# Fitting a minibinder to a Bacilli Fe-S oxidoreductase

A lone tryptophan sits on a helix at this binding site, beside strands and loops that mix hydrophobic and charged side chains. The target is an Fe-S oxidoreductase from Bacilli, possibly a single domain of it, and the binder has 75 residues.

Target sequence: MHVEIHEGVKDWIRSKGNQLTVQLLEVKGCCAPDIQELVVLPRKPKNVQNYREFTIDDLFVYVQTPIAMKEKLVLQLKGFGIFKTVIARVQ

Starting binder: SKAAELEKLVKEMYEEYEKERGKLSDETYAMAQRPLPIFGNRLDGDDDDDDDDNKLEPEEAAQIIAKRILEAEEQ

Computed backbone of the complex, before any changes:
């Protein structure tokens, strides 16, 4: 997998503690398939064995294994003020 | 509590967005209000070993809500 990091993303990660997790977030339902949402969190994952680690400069980016099977991960800083956050796209 | 902290953060985000970019659509509110697993600890199973990476602190949940708003309003 290739990781493409856009302007300002590295500094954002550094401000949050140099750790980034890219994962599918699940909301469990009783009788239907779980809803999955691709999210980016400025933390180290607890279950690191479920993630592929990428080292980018002094930063650690953990990509959950099903996501890491894709060809490209794009990390992009979006928003303004308190909305400024990193958004992930997978190609 | 974590729920109260998240609700405060979300209210602040809605207020700031509407000041800068105008009123959010009903669809955007609906997208932003989808469930998040910040309170995925069940009362009867708080020692549940399900994927702890599926649990969010209030700040992390607020960040996801911000993402949802940004993506919905880009449409």
């Amino acid at each position: 997998m290739h990781v493409e990091i856009h302007e300002g993303v590295k500094d954002w990660i550094r401000s949050k503690g140099n750790q980034l997790t890219v994962q599918l977030l699940e909301v469990k339902g009783c009788c239907a398939p779980d809803i999955q949402e691709l999210v980016v969190l400025p933390r180290k994952p607890k279950n690191v064995q479920n993630y592929r680690e990428f080292t980018i400069d002094d930063l650690f980016v953990y990509v959950q294994t099903p996501i890491a099977m894709k060809e490209k991960l794009v990390l992009q800083l979006k928003g303004f003020g308190i909305f400024k956050t990193v958004i992930a796209r997978v190609q | 509590s974590k729920a109260a902290e998240l609700e405060k953060l979300v209210k602040e985000m809605y207020e700031e967005y509407e000041k800068e970019r105008g009123k959010l659509s009903d669809e955007t509110y609906a997208m932003a209000q989808r469930p998040l697993p910040i309170f995925g600890n069940r009362l009867d199973g708080d020692d549940d070993d399900d994927d702890d990476d599926n649990k969010l602190e209030p700040e992390e949940a607020a960040q996801i809500i911000a993402k949802r708003i940004l993506e919905a309003e880009e449409q």

Every structure and effect on binding here comes from computation, not experiment. All replacements are in the binder. Each design is made from and compared with the parent, the best design so far, which changes only when a design improves on it.

## Glycine in place of Asp51

Is this design expected to bind more poorly than the parent?

Prediction: No, binding is comparable. The loop aspartate only grazes target Asn47, while glycine hydrogen-bonds to it through the backbone. The acidic side chain appears dispensable.

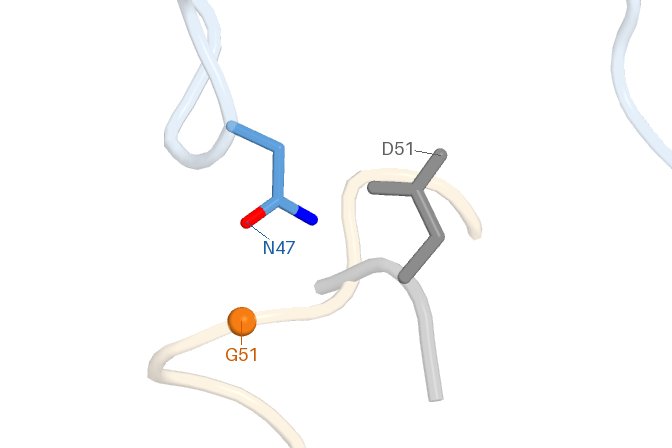
Glycine in place of Asp51 near target Asn47, with the old binder laid onto the new pose; close-ups show old side chains gray, new ones orange and target residues blue. In every panel, a dashed line is a polar contact in that particular model; the text goes by what most predictions agree on, which may be fewer bonds.

## Leucine in place of Phe39, glutamine in place of Lys67

Does this pair make the modelled binder stick better?

Prediction: No, binding stays roughly where it was. Binder position 39 has no steady contact either way. In the last helix, Lys67 forms a salt bridge with target Glu37 and a hydrogen bond to the target's Leu38 backbone. Glutamine instead bonds to the backbone of target Val40 and Val86 and still packs against target Ile87, possibly an even trade.

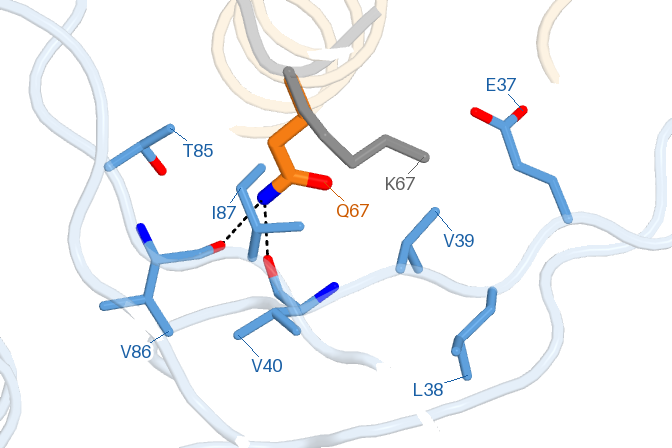
Glutamine in place of Lys67, near target Glu37, Val40, Val86 and Ile87.

## Tyrosine in place of Leu36, tyrosine in place of Glu60, aspartate in place of Glu74

What happens to predicted binding?

Prediction: It falls sharply, and no reliable pose emerges. In the parent, loop residue Leu36 barely reaches the target, while two last-helix glutamates make salt bridges: Glu60 with target Arg43, and Glu74 with target Lys78 and Arg89. A bulky ring or a shortened acid could upset these, but the effects cannot be separated.

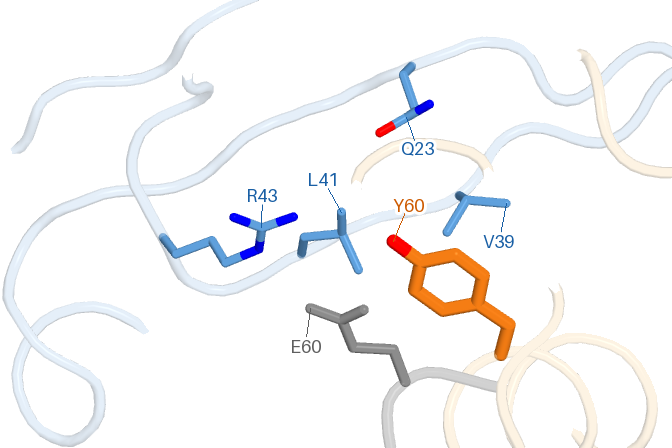
Tyrosine in place of Glu60, near target Leu41 and Arg43.

## Histidine in place of Arg21, leucine in place of Gln63

Is it true that this pair weakens predicted binding?

Prediction: No, it strengthens binding, and this design becomes the parent. In the last helix, Gln63 touches target Trp12 and bonds to the target's Val40 backbone. Leucine gives up that bond but packs against target Trp12, Pro42 and Thr85, and its backbone bonds to Thr85. In the first helix, histidine loses most of arginine's contact with target Phe80. A snug hydrophobic fit at 63 is a plausible cause, though neither replacement is tried alone.

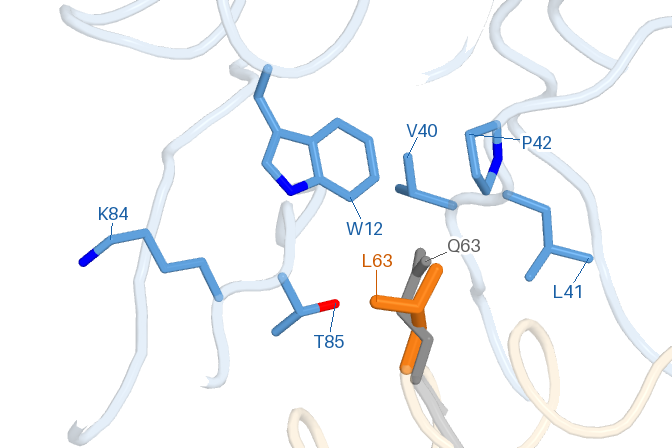
Leucine in place of Gln63, among target Trp12, Val40, Pro42 and Thr85.

## Lysine in place of Glu16, phenylalanine in place of Tyr17

Do these first-helix replacements improve modelled binding?

Prediction: No, they make it worse. Glu16 lies against target Phe80, Gly81 and Phe83, whereas lysine keeps only Phe83. Phenylalanine retains tyrosine's contact with target Phe80 and adds Phe83. Either the charge reversal or the missing hydroxyl may shift the helix.

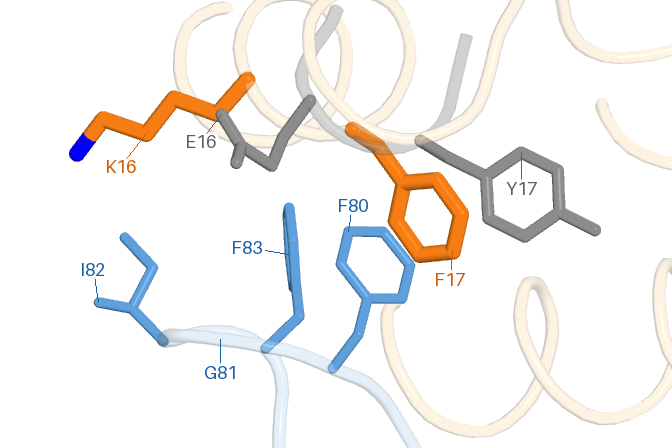
Lysine in place of Glu16 and phenylalanine in place of Tyr17, beside target Phe80 and Phe83.

## Methionine in place of Lys55, leucine in place of Glu60, tyrosine in place of Leu63

How does computed binding respond?

Prediction: It decreases greatly, leaving no trustworthy pose. The parent holds target Arg43 through the backbone of loop residue Lys55 and the side chain of Glu60. Leucine cannot supply that polar side-chain contact, and tyrosine may be too large for the space by target Trp12. The blame cannot be assigned.

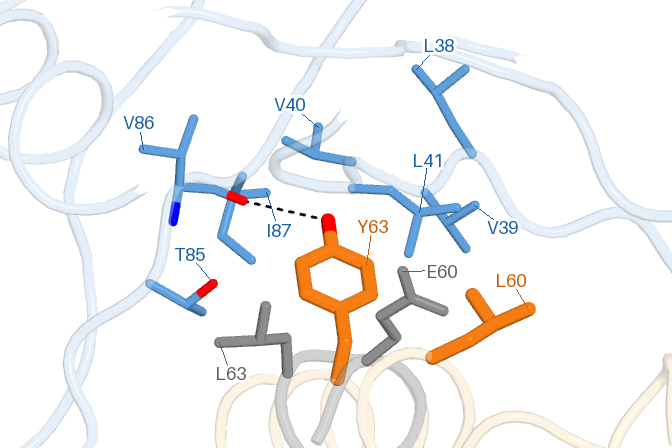
Tyrosine in place of Leu63 and leucine in place of Glu60, near target Val40, Leu41 and Thr85.

## Glutamate in place of Pro35

Is this design predicted to bind more weakly than its parent?

Prediction: Yes, far more weakly. Proline only brushes target Val27, and glutamate makes no steady contact. Nearby, however, binder Arg34 loses its salt bridge with target Glu37, and binder Pro37 leaves target Leu25. Proline's rigid ring probably shapes the loop that positions these neighbours.

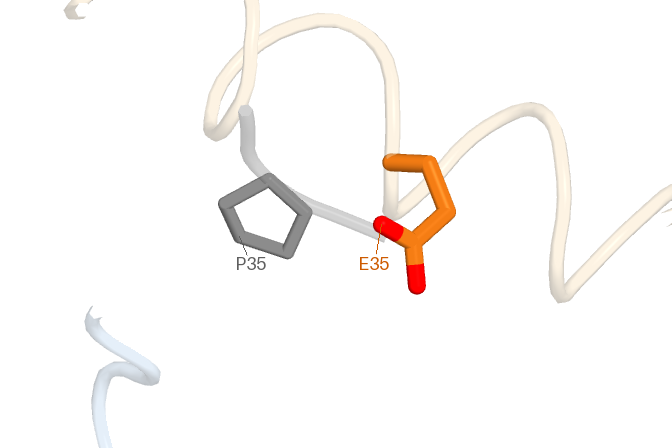
Glutamate in place of Pro35, with the old binder laid onto the new pose and no target residue near enough to draw.

## Glutamine in place of Glu60

Does the neutral amide help the modelled binder hold on?

Prediction: No, binding is about the same. Glutamine keeps the packing against target Leu41 and turns the salt bridge with target Arg43 into a hydrogen bond. A polar group of this reach seems sufficient, even without charge.

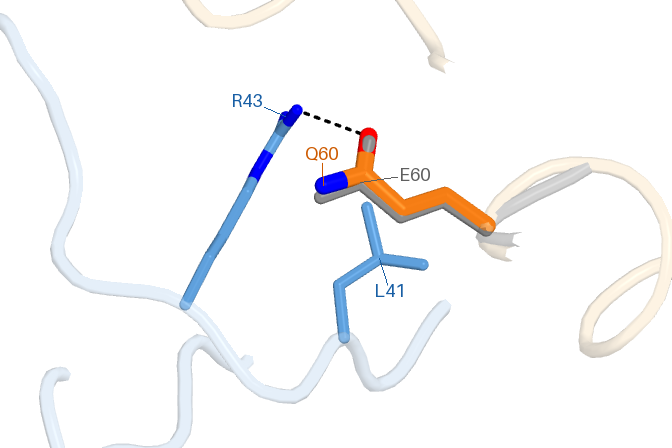
Glutamine in place of Glu60, beside target Leu41 and Arg43.

## Glutamate in place of Asp51, valine in place of Ile64

What effect on binding is expected?

Prediction: Binding stays put. Aspartate has no steady contact in this parent, and glutamate just reaches target Lys46. In the last helix, the shorter valine keeps target Val39 but loses Leu41. Binder Leu56 now packs against that leucine, perhaps compensating.

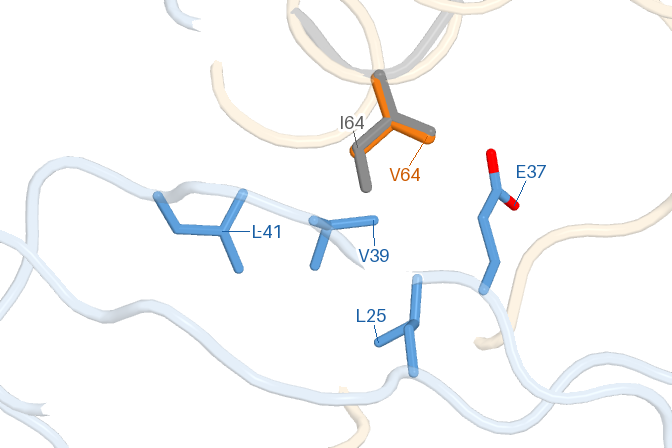
Valine in place of Ile64, near target Val39 and Leu41.

## Tyrosine in place of Leu70

Does the predicted binding fall below the parent's?

Prediction: Yes, it is weaker. From the last helix, leucine packs against target Lys78, Gly79 and Phe80. Tyrosine trades Phe80 for Thr85 and bonds to the target's Phe83 backbone. The binder's Glu12, Met13 and Glu16 each lose a contact, suggesting that the larger ring disturbs the first helix.

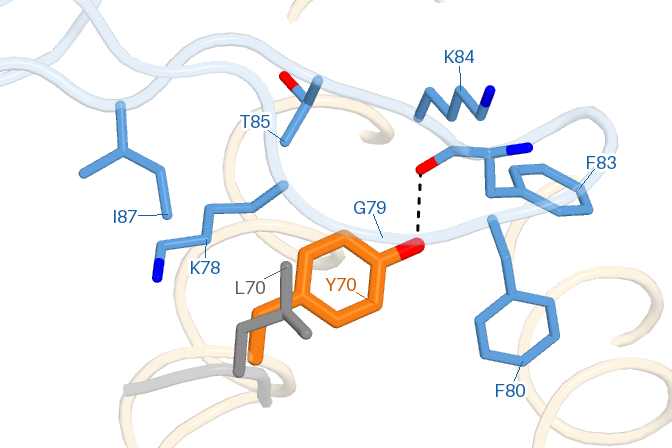
Tyrosine in place of Leu70, near target Lys78, Phe80, Phe83 and Thr85.

## Valine in place of Leu63

Does this replacement tighten computed binding?

Prediction: No, it makes binding much worse. Valine loses target Trp12 and the backbone bond to Thr85, and only skims target Val40, Pro42 and Thr85. Hydrophobicity alone seems insufficient, since valine lacks leucine's reach.

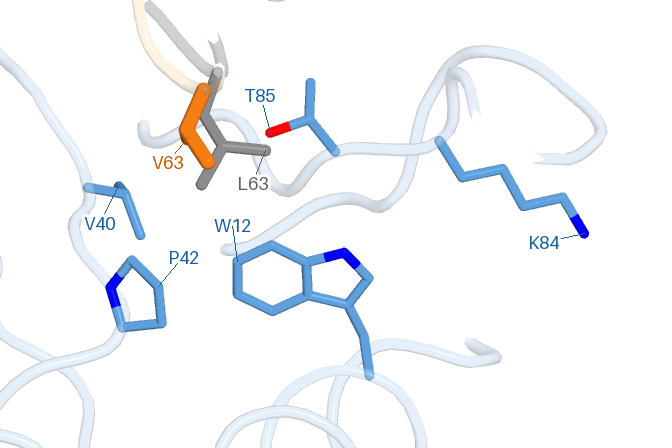
Valine in place of Leu63, near target Trp12, Pro42 and Thr85.

## Leucine in place of Glu20

Which way does modelled binding move?

Prediction: It increases, making this the new parent. The first-helix glutamate grazes target Gly81, and leucine grazes both Gly81 and Phe80. Elsewhere, binder Glu16 gains a bond to the target's Ile82 backbone, and binder Glu74 a salt bridge with target Arg89. Removing a charge beside a hydrophobic loop may help, but leucine's own light contacts explain little.

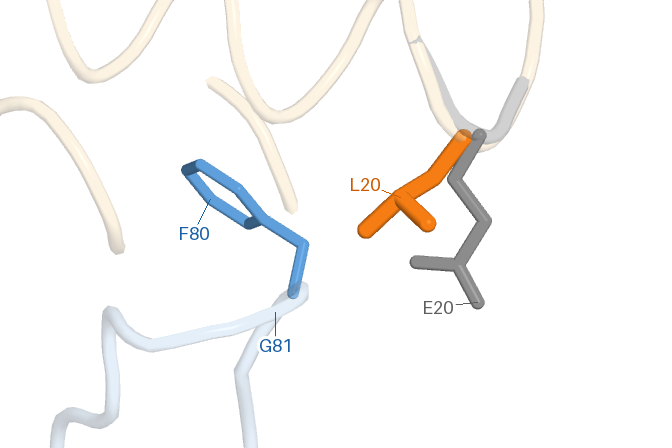
Leucine in place of Glu20, beside target Phe80 and Gly81.

## Isoleucine in place of Leu9, leucine in place of Arg34

Is weaker binding expected from this pair?

Prediction: Yes, much weaker. In the first helix, position 9 loses a faint contact with target Phe83. In the loop, leucine cannot form arginine's salt bridge with target Glu37. That is the more obvious loss, although first-helix contacts also slip and either replacement could be responsible.

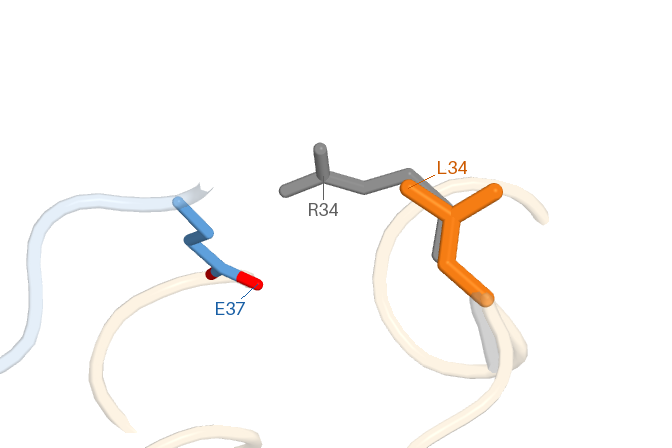
Leucine in place of Arg34, with target Glu37.

## Phenylalanine in place of Leu9, asparagine in place of Asp53, valine in place of Leu63

Do these three make the modelled binder stick better?

Prediction: No, binding is far poorer. Position 9 still only brushes target Phe83. Loop residue Asp53 holds a network of hydrogen bonds to target Gln23, Arg43, Lys46, Asn47 and Tyr51, of which asparagine keeps those to Lys46 and Tyr51. Valine again misses target Trp12. Because valine at 63 is damaging by itself, asparagine's cost remains unknown.

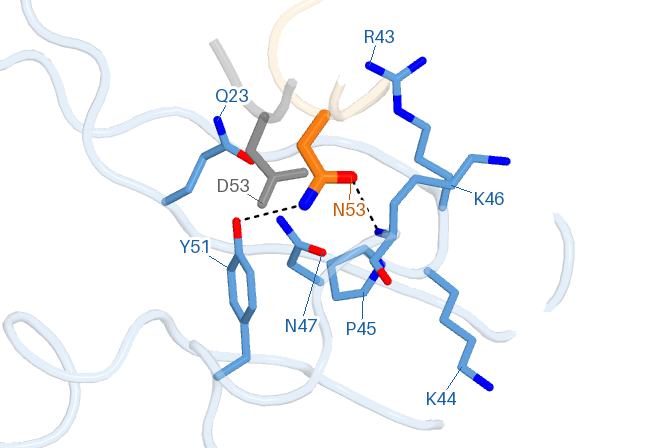
Asparagine in place of Asp53, near target Arg43, Lys46, Asn47 and Tyr51.

## Phenylalanine in place of Arg68

What does this last-helix replacement do to predicted binding?

Prediction: Binding drops steeply. Arginine forms a salt bridge with target Glu37, while phenylalanine merely rests against it. Binder Asp52 also loses its salt bridge with target Lys46. An aromatic ring is probably a poor partner for the carboxylate of Glu37.

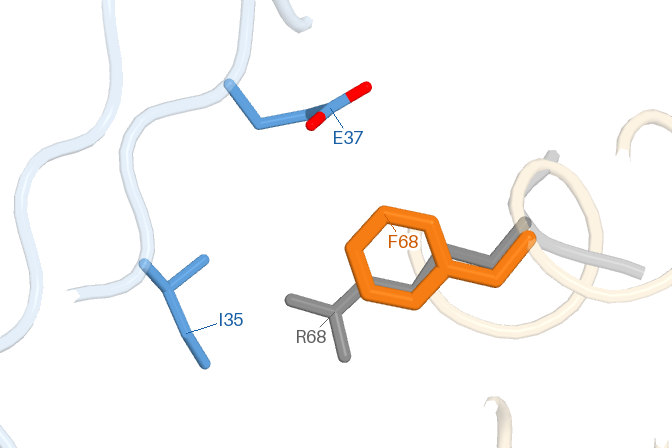
Phenylalanine in place of Arg68, near target Ile35 and Glu37.

## Alanine in place of Val10, glutamine in place of Arg42, isoleucine in place of Leu70

Is it true that this design is predicted to bind more poorly?

Prediction: No, it binds more strongly and becomes the parent. Binder positions 10, in the first helix, and 42, in the loop, make no steady contact before or after. Isoleucine keeps leucine's partners, target Lys78, Gly79, Phe80 and Ile87. Binder Leu56 gains target Leu41, but does so in poorer designs too, so the contacts leave this improvement unexplained.

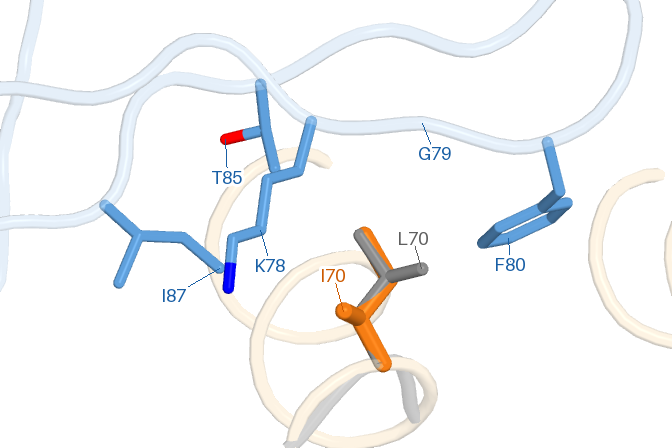
Isoleucine in place of Leu70, among target Lys78, Gly79, Phe80 and Ile87.

## Alanine in place of Glu16, leucine in place of Pro35

Does this pair improve computed binding?

Prediction: No, it makes binding far worse. Alanine retains target Phe80 and Phe83 but loses Gly81 and the bond to the Ile82 backbone. Leucine at 35 finds no steady partner, and binder Pro37 again leaves target Leu25. Both the lost bond and a looser loop may contribute.

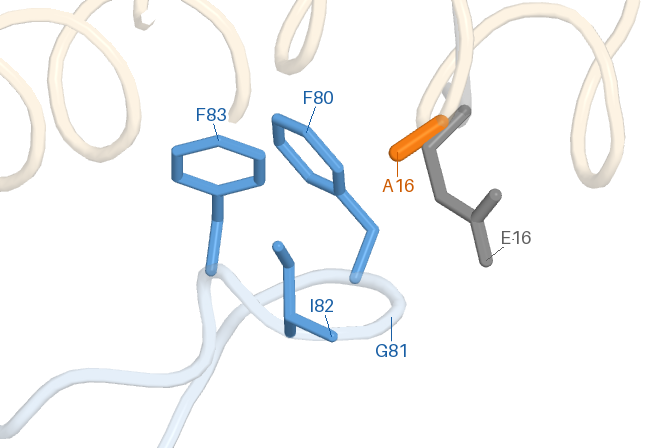
Alanine in place of Glu16, beside target Phe80, Gly81, Ile82 and Phe83.

## Valine in place of Pro35, leucine in place of Ile69

What becomes of modelled binding?

Prediction: It decreases sharply. Valine gains target Ile35, yet binder Pro37 once more loses target Leu25. In the last helix, leucine barely reaches target Phe80, against which isoleucine packs. The result fits a shaping role for proline, although position 69 may share the cost.

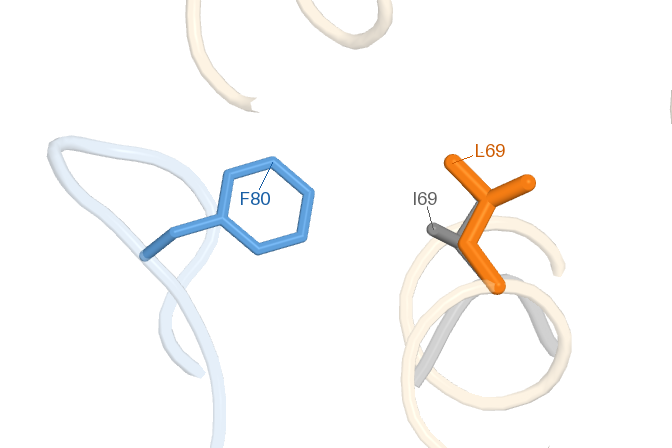
Leucine in place of Ile69, beside target Phe80.

## Aspartate in place of Tyr17

Is this design expected to bind less well than the parent?

Prediction: Yes, far less well, with no dependable pose. Tyrosine packs against target Phe80. A short, charged aspartate probably cannot cover that ring, and may also unsettle the first helix.

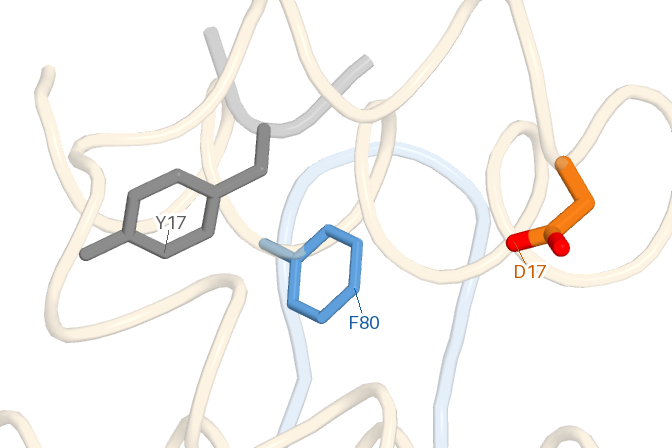
Aspartate in place of Tyr17 near target Phe80, with the variant laid onto the parent's pose.

## The best design

The last parent is the best overall, with a confident modelled interface and much stronger predicted binding than the start. It carries Ala10, Leu20, His21, Gln42, Leu63 and Ile70.

Final binder: SKAAELEKLAKEMYEEYEKLHGKLSDETYAMAQRPLPIFGNQLDGDDDDDDDDNKLEPEEAALIIAKRIIEAEEQ

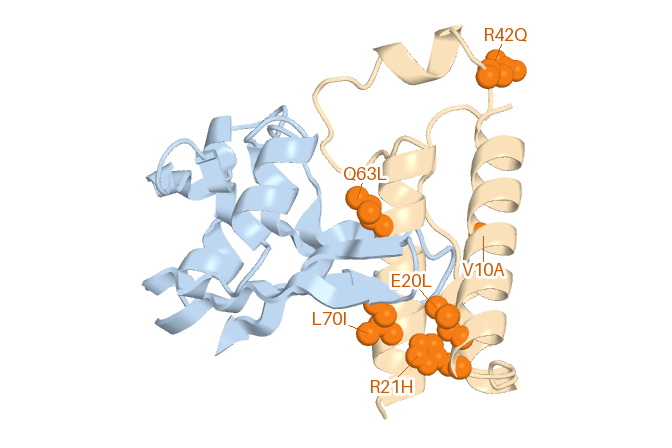
The final complex, with the target pale blue, the binder pale orange and side chains that differ from the start as orange spheres.

## What this target wants

The predictions favor shape-matched hydrophobic packing in two places. Binder position 63 suits leucine, which reaches target Trp12, Pro42 and Thr85. Around target Phe80, the binder's Met13, Glu16, Tyr17, Ile69 and Ile70 carry the interface, with leucine preferred to glutamate at nearby position 20.

Among polar contacts, the predictions favor arginine at binder position 68 facing target Glu37, and either glutamate or glutamine at 60 facing target Arg43. Binder Asp53 supplies an extensive hydrogen-bond network, though its value is never isolated. Pro35 appears to matter through loop shape, while positions 51, 64 and 67 tolerate the replacements tried.

In the binder, the predictions argue against valine at 63, tyrosine at 70, phenylalanine at 68, aspartate at 17 and giving up proline at 35. Designs that replace Glu16 or Arg34 also fare poorly, though always alongside another change.